The target is the nucleoside 2-deoxyribosyltransferase from Desulfovibrio, possibly one domain of it.

Target sequence: MLMFVGSHTRKLYICTSTRNLAAYRQIQEALVLSRFELQDWTRFLPKPGPDFDTRKNEDPHGAAFAYCSRALGSADMVVYIGPSGCDASAELGIAWAAGVPVWGVAGPDQRPGVMIKGCVTRWFPTVEALVDQLTRWRGW

Starting binder, a 77-residue minibinder: MDELEEAKRRLREAMRRNPSEDPKGLELADIEKVKDDVYVIRFRDKNGKTYKFVLIGGEKLKDAEELFRKVLEMLRQ

Predicted structure:
């Protein structure tokens, strides 16, 4: 079966911890039939899995940083899924400075501080609610 | 060696053989496998406008001329 999704697609970046890869993949799958194009940083993970430890991450040529920082600066939308660590918080700062709208879902016991709250344009109660809104987005 | 690279090559060859059927002057930008048996296919016209398709059924990538004919048919509507 072949489907035409559309033209004039929009760039989307998912800002989250690798602990939330299930939510990441849920959003990624929902975007397949949408006009959003995911700028997928998980392709830089050498062994994605539950034990991924960003404290031991190495980026000897700066390729992952260059990709992520450019993706955040050129995104039409950023999705934030909490809870998150230091890197995702820095990424939210990049998105905010570039004027990129951020839609977020807080983690179940997360209480985001003033910096994360300041970067997020709109909060959703669940990933499902956020995805539902994304798939209805028409762009003006 | 790469299944996707072979699929891209076949589709580009089919597109090159049928230029009069393609008023937009499409080129193949990418084929991405998003999960088992599901592919995203992206075209670009001569003005740089991109067109996104989703294909369910990977065996259809082997019949590149029929695939491109369907793409052109859908874009005429």
């Amino acid at each position: 079966m072949l489907m035409f999704v559309g033209s004039h697609t929009r760039k989307l970046y998912i800002c989250t911890s690798t602990r939330n890869l299930a939510a990441y993949r849920q959003i990624q799958e929902a975007l397949v039939l949408s006009r959003f194009e995911l700028q997928d940083w998980t392709r830089f993970l050498p062994k994605p899995g539950p034990d991924f430890d960003t404290r031991k991450n190495e980026d000897p040529h700066g390729a992952a940083f260059a990709y992520c920082s450019r993706a955040l600066g050129s995104a039409d939308m950023v999705v934030y899924i909490g809870p998150s660590g230091c890197d995702a918080s820095a990424e939210l700062g990049i998105a905010w400075a570039a004027g990129v709208p951020v839609w977020g879902v807080a983690g179940p016991d997360q209480r985001p501080g003033v910096m994360i709250k300041g970067c997020v344009t709109r909060w959703f109660p669940t990933v499902e609610a956020l995805v539902d809104q994304l798939t209805r987005w028409r762009g003006w | 060696m790469d299944e996707l690279e072979e699929a891209k090559r076949r589709l580009r060859e089919a597109m090159r053989r049928n230029p009069s059927e393609d008023p937009k002057g499409l080129e193949l930008a990418d084929i991405e496998k998003v999960k088992d048996d599901v592919y995203v296919i992206r075209f670009r016209d001569k003005n740089g406008k991109t067109y996104k398709f989703v294909l369910i059924g990977g065996e259809k990538l082997k019949d590149a001329e029929e695939l491109f004919r369907k793409v052109l048919e859908m874009l005429r509507q």

Everything here is computed, not measured: the structures are predicted, and each call on binding is judged from the interface in those predicted structures.

Our first mutant changes K to R at position 52, in the binder's third strand. It is expected to hurt binding badly, so the starting design remains the working design. The original lysine is busy: its side chain hydrogen-bonds to the backbone of target residues L31, V32, S34 and F36 and forms a salt bridge with E37, while its own backbone pairs with V5 and G6. With arginine, the model can't place the residue with any confidence. Both side chains are positively charged, so charge alone doesn't satisfy this site; arginine's larger head group may simply not fit where the slimmer lysine does.

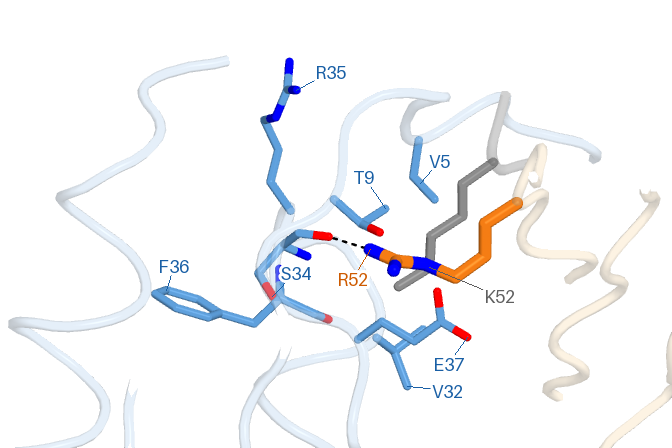
K to R at position 52, with the old lysine in gray, the new arginine in orange, and target residues V5, T9, V32, S34, R35, F36 and E37 in blue. Throughout, dashed lines are the polar contacts of just the one model drawn; only those that persist from model to model count as bonds in the text.

Next, V to M at position 34, on the first strand. Predicted affinity hardly moves, and the mutation isn't carried forward. Valine rests against the target's V32; methionine keeps that contact and reaches Q28 as well. Elsewhere, the binder's E32 picks up a hydrogen bond to Q28 but sits near D40, another negative charge, and K52 loses its salt bridge with E37. One reading is that these small gains and losses roughly cancel.

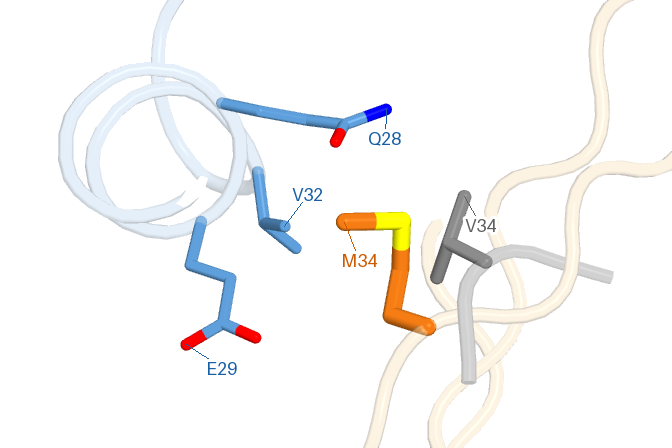
V to M at position 34, shown with target residues Q28, E29 and V32.

Now K to V at position 49, at the start of the third strand's contacts. This mutant is predicted to bind more tightly, and it becomes the working design. The lysine lies against S7 of the target with no charged partner. The valine lies against H8 instead, and the neighboring T50 gains a backbone-to-backbone hydrogen bond with H8. A plausible reason is that a compact, nonpolar side chain suits this spot better than a long charged one with nothing to pair with.

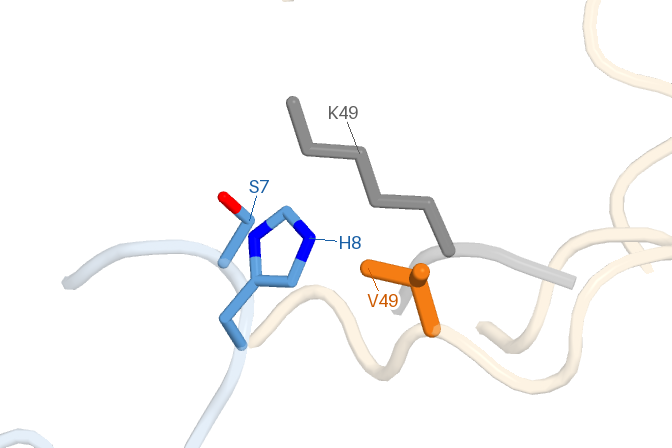
K to V at position 49, shown with target residues S7 and H8.

The following mutant carries two mutations: F to W at position 53 on the third strand, and L to F at position 67 on the third helix. Together they are predicted to bind much more weakly, and the working design stands. Before the change, F53 packs against L2 and F4 of the target, and L67 also touches L2. Afterward, neither new residue has a reliable position. Both replacements are bigger, so crowding is a fair guess, but this mutant can't tell us which one does the damage.

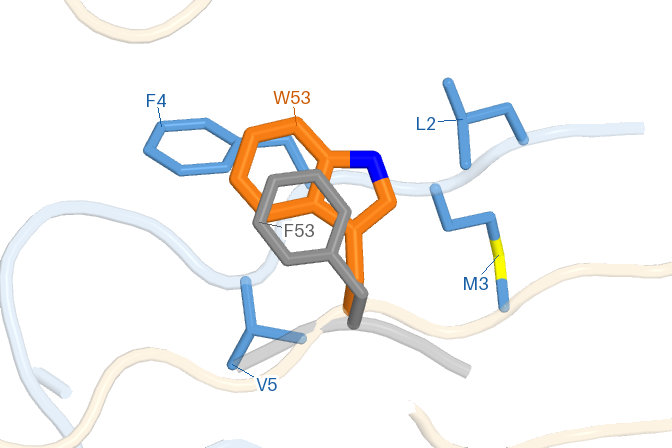
F to W at position 53, shown with target residues L2, M3, F4 and V5.

On the third helix, we change M to T at position 74. There is no real change in expected affinity, and the methionine stays. It covers L2 and F4 on the target; the shorter, more polar threonine keeps only F4. K52 also loses its contact and salt bridge with E37, yet the prediction barely responds. That suggests neither the full methionine contact nor that salt bridge is decisive here.

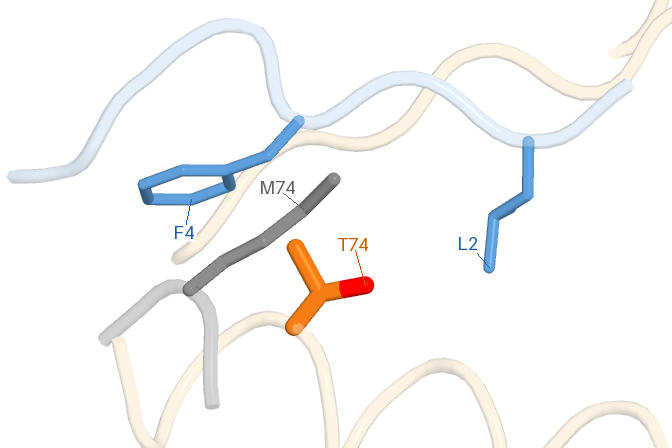
M to T at position 74, shown with target residues L2 and F4.

Back to position 52, this time K to A. The mutant is expected to be a much weaker binder, and the lysine is kept. Alanine has no long side chain and no charge, so it can't make the hydrogen bonds to the L31, V32, S34 and F36 backbone, or the salt bridge with E37. The model no longer gives a dependable placement for the residue, which fits the loss of all that polar contact.

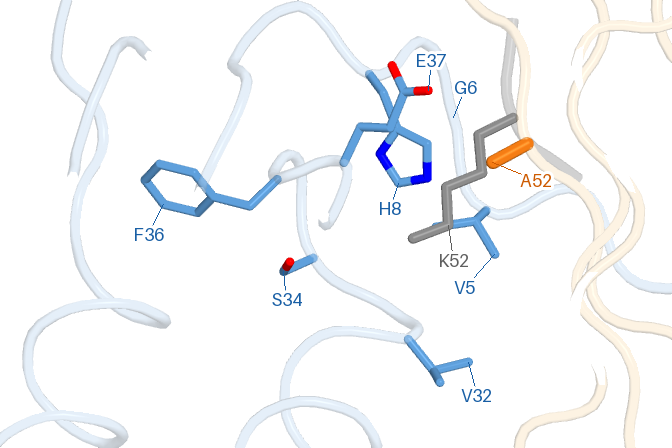
K to A at position 52, shown with target residues V5, G6, H8, V32, S34, F36 and E37.

At position 53 we now try F to K. A large loss of affinity is predicted, and the phenylalanine remains. It faces L2 and F4, both nonpolar target residues. Lysine brings a positive charge to that greasy surface, and its pose can't be trusted. Here the mutation stands alone, so the predicted loss belongs to position 53.

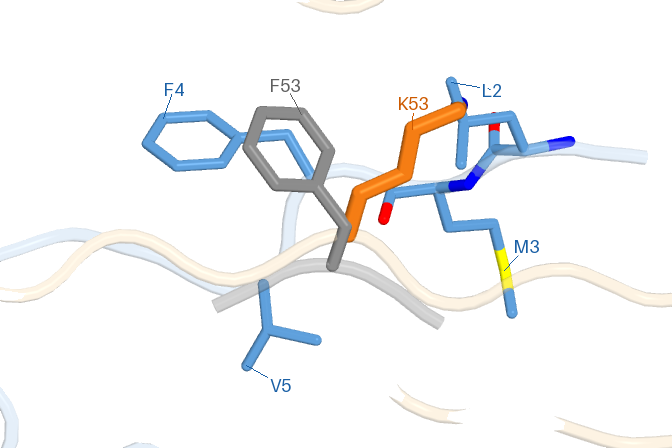
K at position 53, laid onto the earlier design's pose, shown with target residues L2, M3, F4 and V5.

Position 52 again, K to Y. This, too, is predicted to bind far more weakly, and the working design doesn't change. Tyrosine is large and can hydrogen-bond, but it has no positive charge to offer E37, and it is a bulky ring where a slender chain had been reaching several backbone groups. Once more the predicted position is unreliable. Size and lost charge are both reasonable suspects.

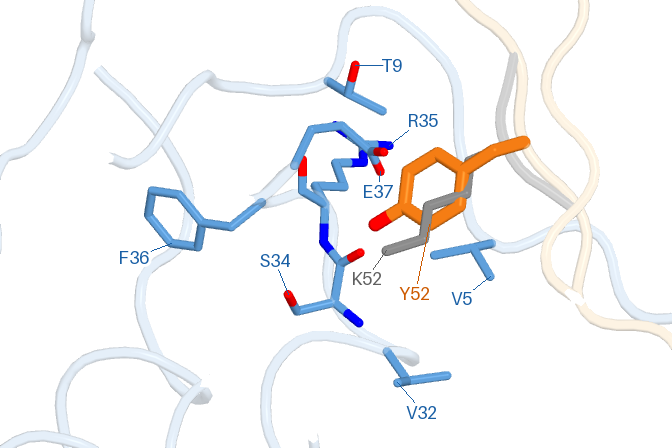
Y at position 52, laid onto the earlier design's pose, shown with target residues V5, T9, V32, S34, R35, F36 and E37.

Then K to L at position 70, on the third helix. Expected affinity is essentially flat, and we don't keep it. The lysine only grazes L2 on the target, and so does the leucine. F53 picks up a contact with M3, but that doesn't shift the outcome. With so little touching the target at this position, there is little for a new side chain to alter.

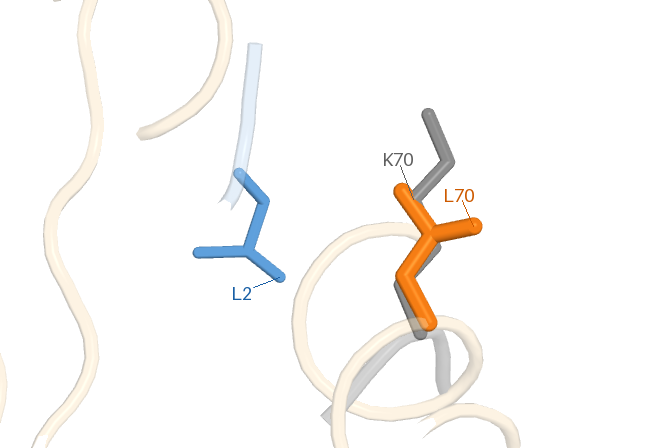
K to L at position 70, shown with target residue L2.

L to V at position 55, near the end of the third strand, is the next mutant. It is predicted to bind about as well as the working design, which carries on unchanged. Leucine packs against L2; the smaller valine has only slight contact with M1 and L2. Meanwhile K60 gains a contact with M1, and V54 loses one with M3. The leucine's contact appears to be worth little by itself.

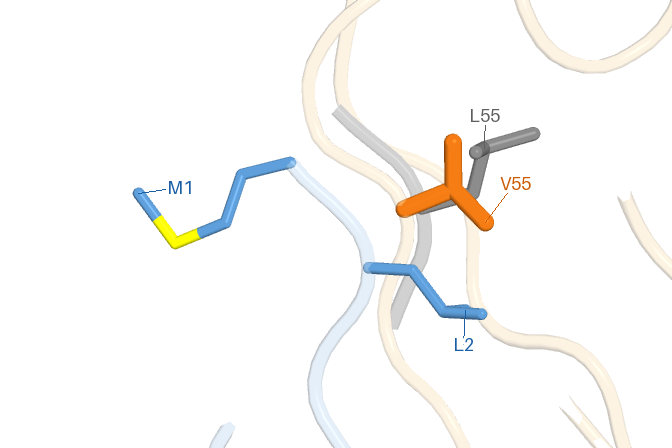
L to V at position 55, shown with target residues M1 and L2.

M to K at position 74 returns us to the third helix. Again the predicted affinity holds roughly level, and the methionine stays. Lysine keeps the contact with L2 and drops the one with F4, the reverse of what threonine does. Since a short polar residue and a long charged one both come out even, this position looks tolerant.

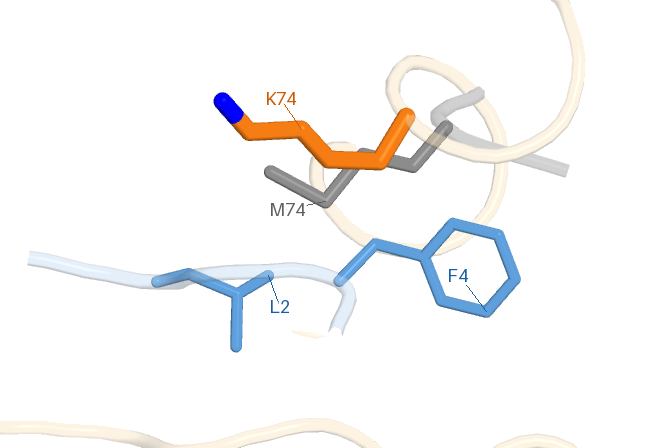
M to K at position 74, shown with target residues L2 and F4.

Now T to R at position 50, on the third strand. The mutation is expected to help, and this mutant becomes the working design. Threonine meets the target only through its backbone, pairing with H8. Arginine keeps that pairing and adds side-chain hydrogen bonds to T9, plus a salt bridge with E37. It also sits close to K11, a like charge, and K52 gives up its own salt bridge with E37. Around the edge, D30 now pairs with R43. The likely benefit is a long positive side chain that can reach a negative target residue, enough to outweigh the crowding of charge near K11.

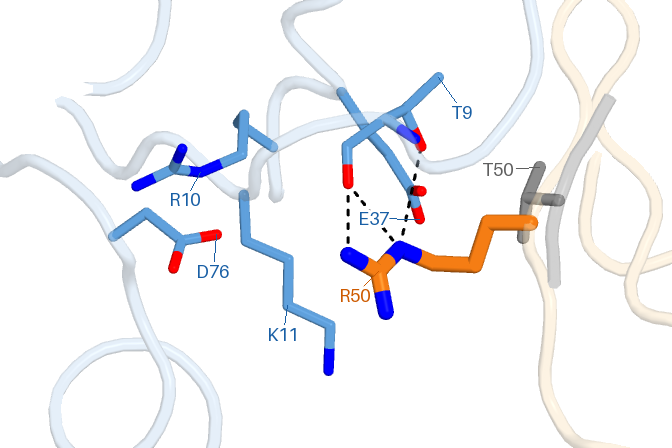
T to R at position 50, shown with target residues T9, R10, K11, E37 and D76.

Consider V to W at position 54, in the middle of the third strand. It is predicted to weaken binding severely, and the valine is retained. That valine packs among M3, V5, V32 and L33 of the target, and its backbone pairs with M3. Tryptophan is much larger, and the model finds no dependable place for it. The simplest inference is that this enclosed nonpolar spot has no room for so big a ring system.

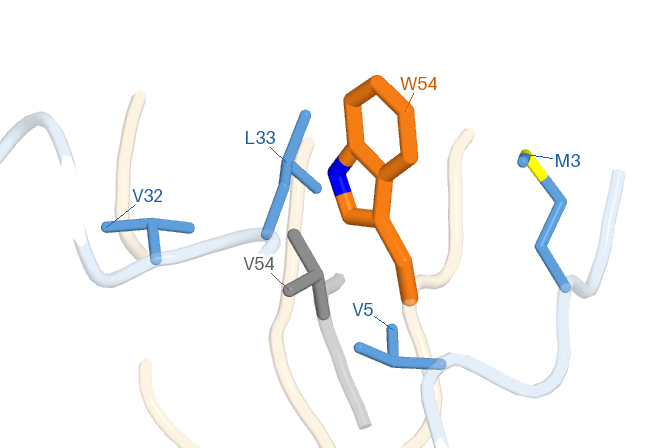
V to W at position 54, shown with target residues M3, V5, V32 and L33.

Another mutant at position 53 changes F to P. It is expected to reduce affinity sharply, so the phenylalanine stays put. Proline lacks the large aromatic face that covers L2 and F4, and it is also a poor fit for a strand because its backbone nitrogen has no hydrogen to share. Its modelled position isn't trustworthy, so we can't say which of these matters more.

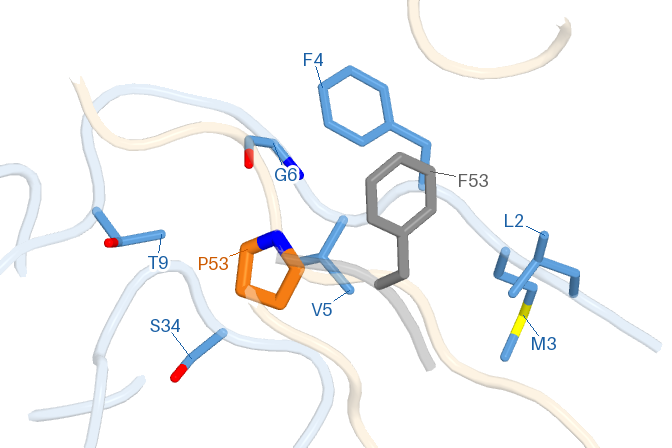
P at position 53, laid onto the earlier design's pose, shown with target residues L2, M3, F4, V5, G6, T9 and S34.

Two mutations come together next, F to S at position 53 and I to M at position 56, both on the third strand. The pair is predicted to bind far more weakly, and neither is adopted. F53 had packed on L2 and F4, and I56 had paired backbone to backbone with M1; neither replacement is placed confidently. Serine is small and polar, a poor substitute for phenylalanine against nonpolar residues, but the share owed to methionine stays unknown.

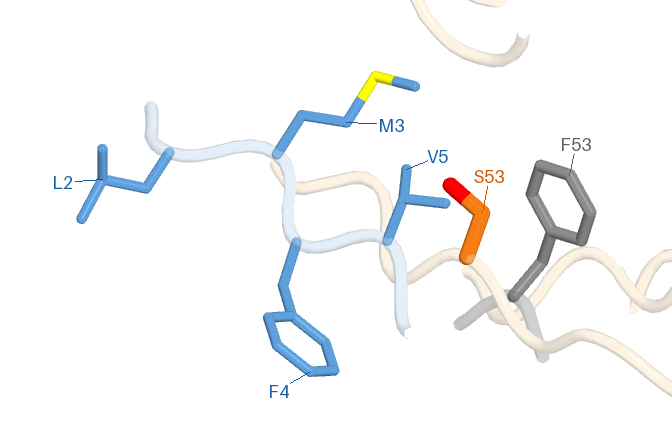
F to S at position 53, shown with target residues L2, M3, F4 and V5.

Another pair: F to L at position 53 and L to I at position 67. This one is expected to hurt, though less drastically, and the working design is kept. Leucine still packs on L2 and F4, while isoleucine at 67 has only a faint contact with L2. K52 recovers its salt bridge with E37, but D30 loses its salt bridge with R43. Leucine is nonpolar yet smaller than phenylalanine and not aromatic, which may account for some of the loss; the two mutations aren't separated.

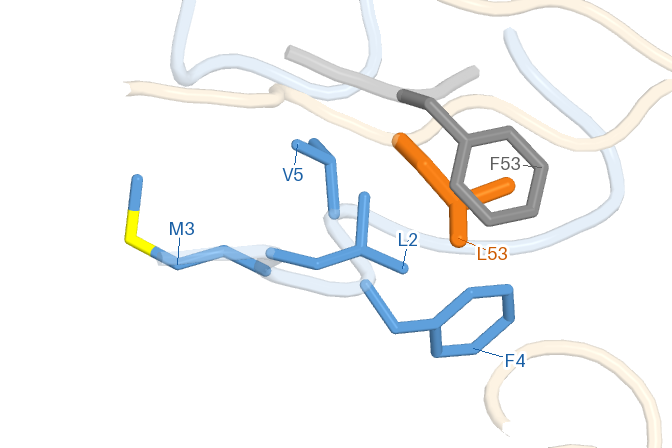
F to L at position 53, shown with target residues L2, M3, F4 and V5.

The next mutant joins R to L at position 42, on the second strand, with L to A at position 55. It is predicted to bind more tightly and becomes the working design. R42 had a salt bridge with E37 but also lay near R43, a like charge. Leucine still packs on E37 and removes that repulsion, while R50 continues to pair with E37. At 55, alanine leaves only a light touch on M1 and L2. Relief from the like charge is a reasonable explanation, but the credit can't be divided between the two.

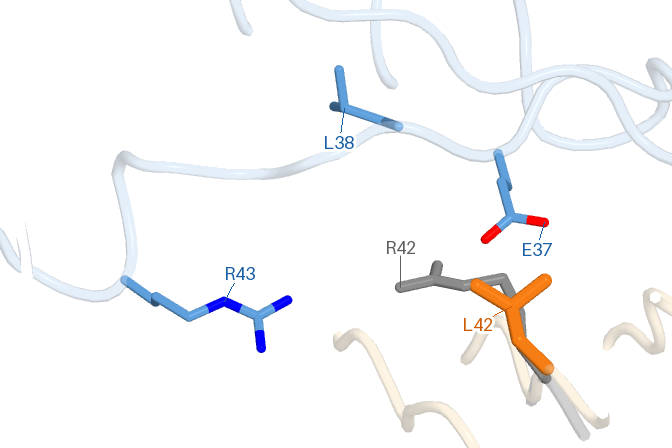
R to L at position 42, shown with target residues E37, L38 and R43.

On the same strand, we try I to V at position 41. Predicted binding is practically unchanged, and the isoleucine remains. It makes only marginal contact with L2, and the slightly smaller valine makes no steady contact at all. Losing so little appears to cost little.

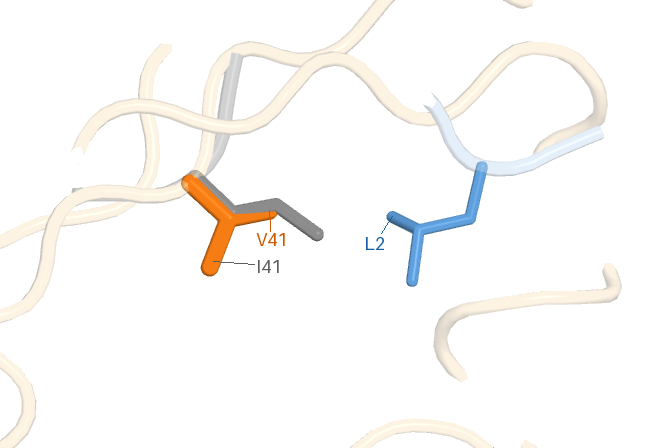
I to V at position 41, shown with target residue L2.

Finally, E to Q at position 32, on the first strand. This mutant is predicted to bind more tightly, and it becomes the working design. The glutamate hydrogen-bonds to Q28 but sits near D40, negative beside negative. Glutamine is about the same size and uncharged; it rests against D40 and hydrogen-bonds to the backbone of L38. Removing the repulsion is the likeliest reason.

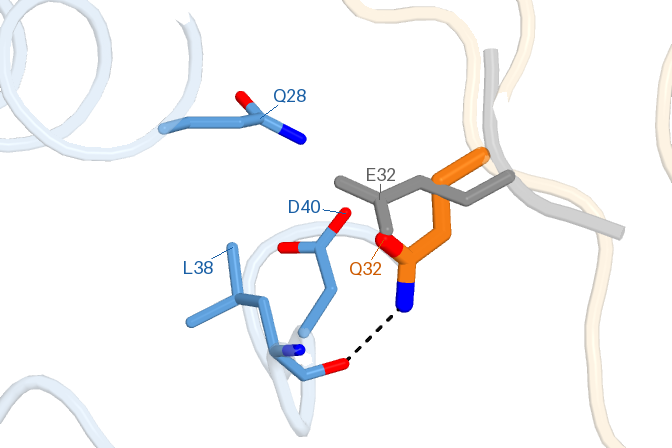
E to Q at position 32, shown with target residues Q28, L38 and D40.

That last mutant is the overall best, and its predicted gain over the starting design is large. It carries five mutations: E32Q, R42L, K49V, T50R and L55A.

Final binder sequence: MDELEEAKRRLREAMRRNPSEDPKGLELADIQKVKDDVYVILFRDKNGVRYKFVAIGGEKLKDAEELFRKVLEMLRQ

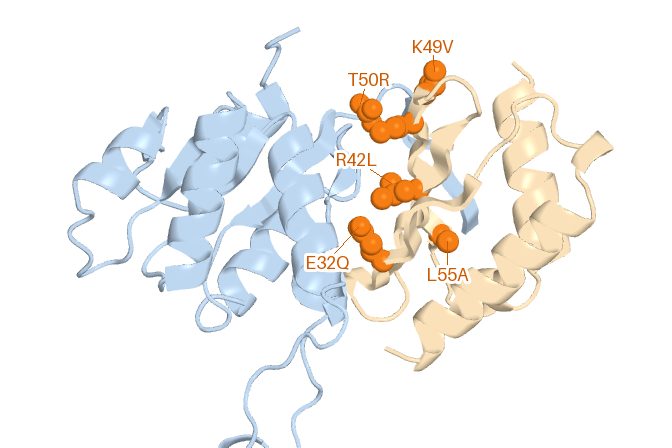
The whole final complex, with the target in pale blue, the binder in pale orange, and the side chains that differ from the start as orange spheres.

So what does this target want from a binder? The predictions favor a third strand that pairs along the target's M1 to H8 stretch and carries most of the interface. At 52 they favor lysine: arginine, alanine and tyrosine all fare far worse. Its hydrogen bonds to the target's backbone seem to matter more than its salt bridge with E37, which disappears in some mutants that hold level or improve. At 53 they favor phenylalanine against L2 and F4. Lysine and proline each fail there alone, while tryptophan, serine and leucine lose only in company with a second mutation, so those verdicts are less certain. At 54, valine fits and tryptophan doesn't.

Around that core, charge deserves the attention. A long positive side chain at 50 is favored, reaching E37 and T9. At 32, a neutral polar residue is preferred to a negative one beside D40. At 42, leucine looks better than arginine near R43, though it was tested only along with alanine at 55. At 49, a small nonpolar residue beats an unpaired lysine.

Positions 34, 41, 70 and 74 tolerate the swaps tried, as 55 does with valine, so they offer little leverage. What the predictions warn against is bulk at 54, polar or charged residues at 53, any of the tested replacements for K52, and like charges left facing each other without a compensating partner.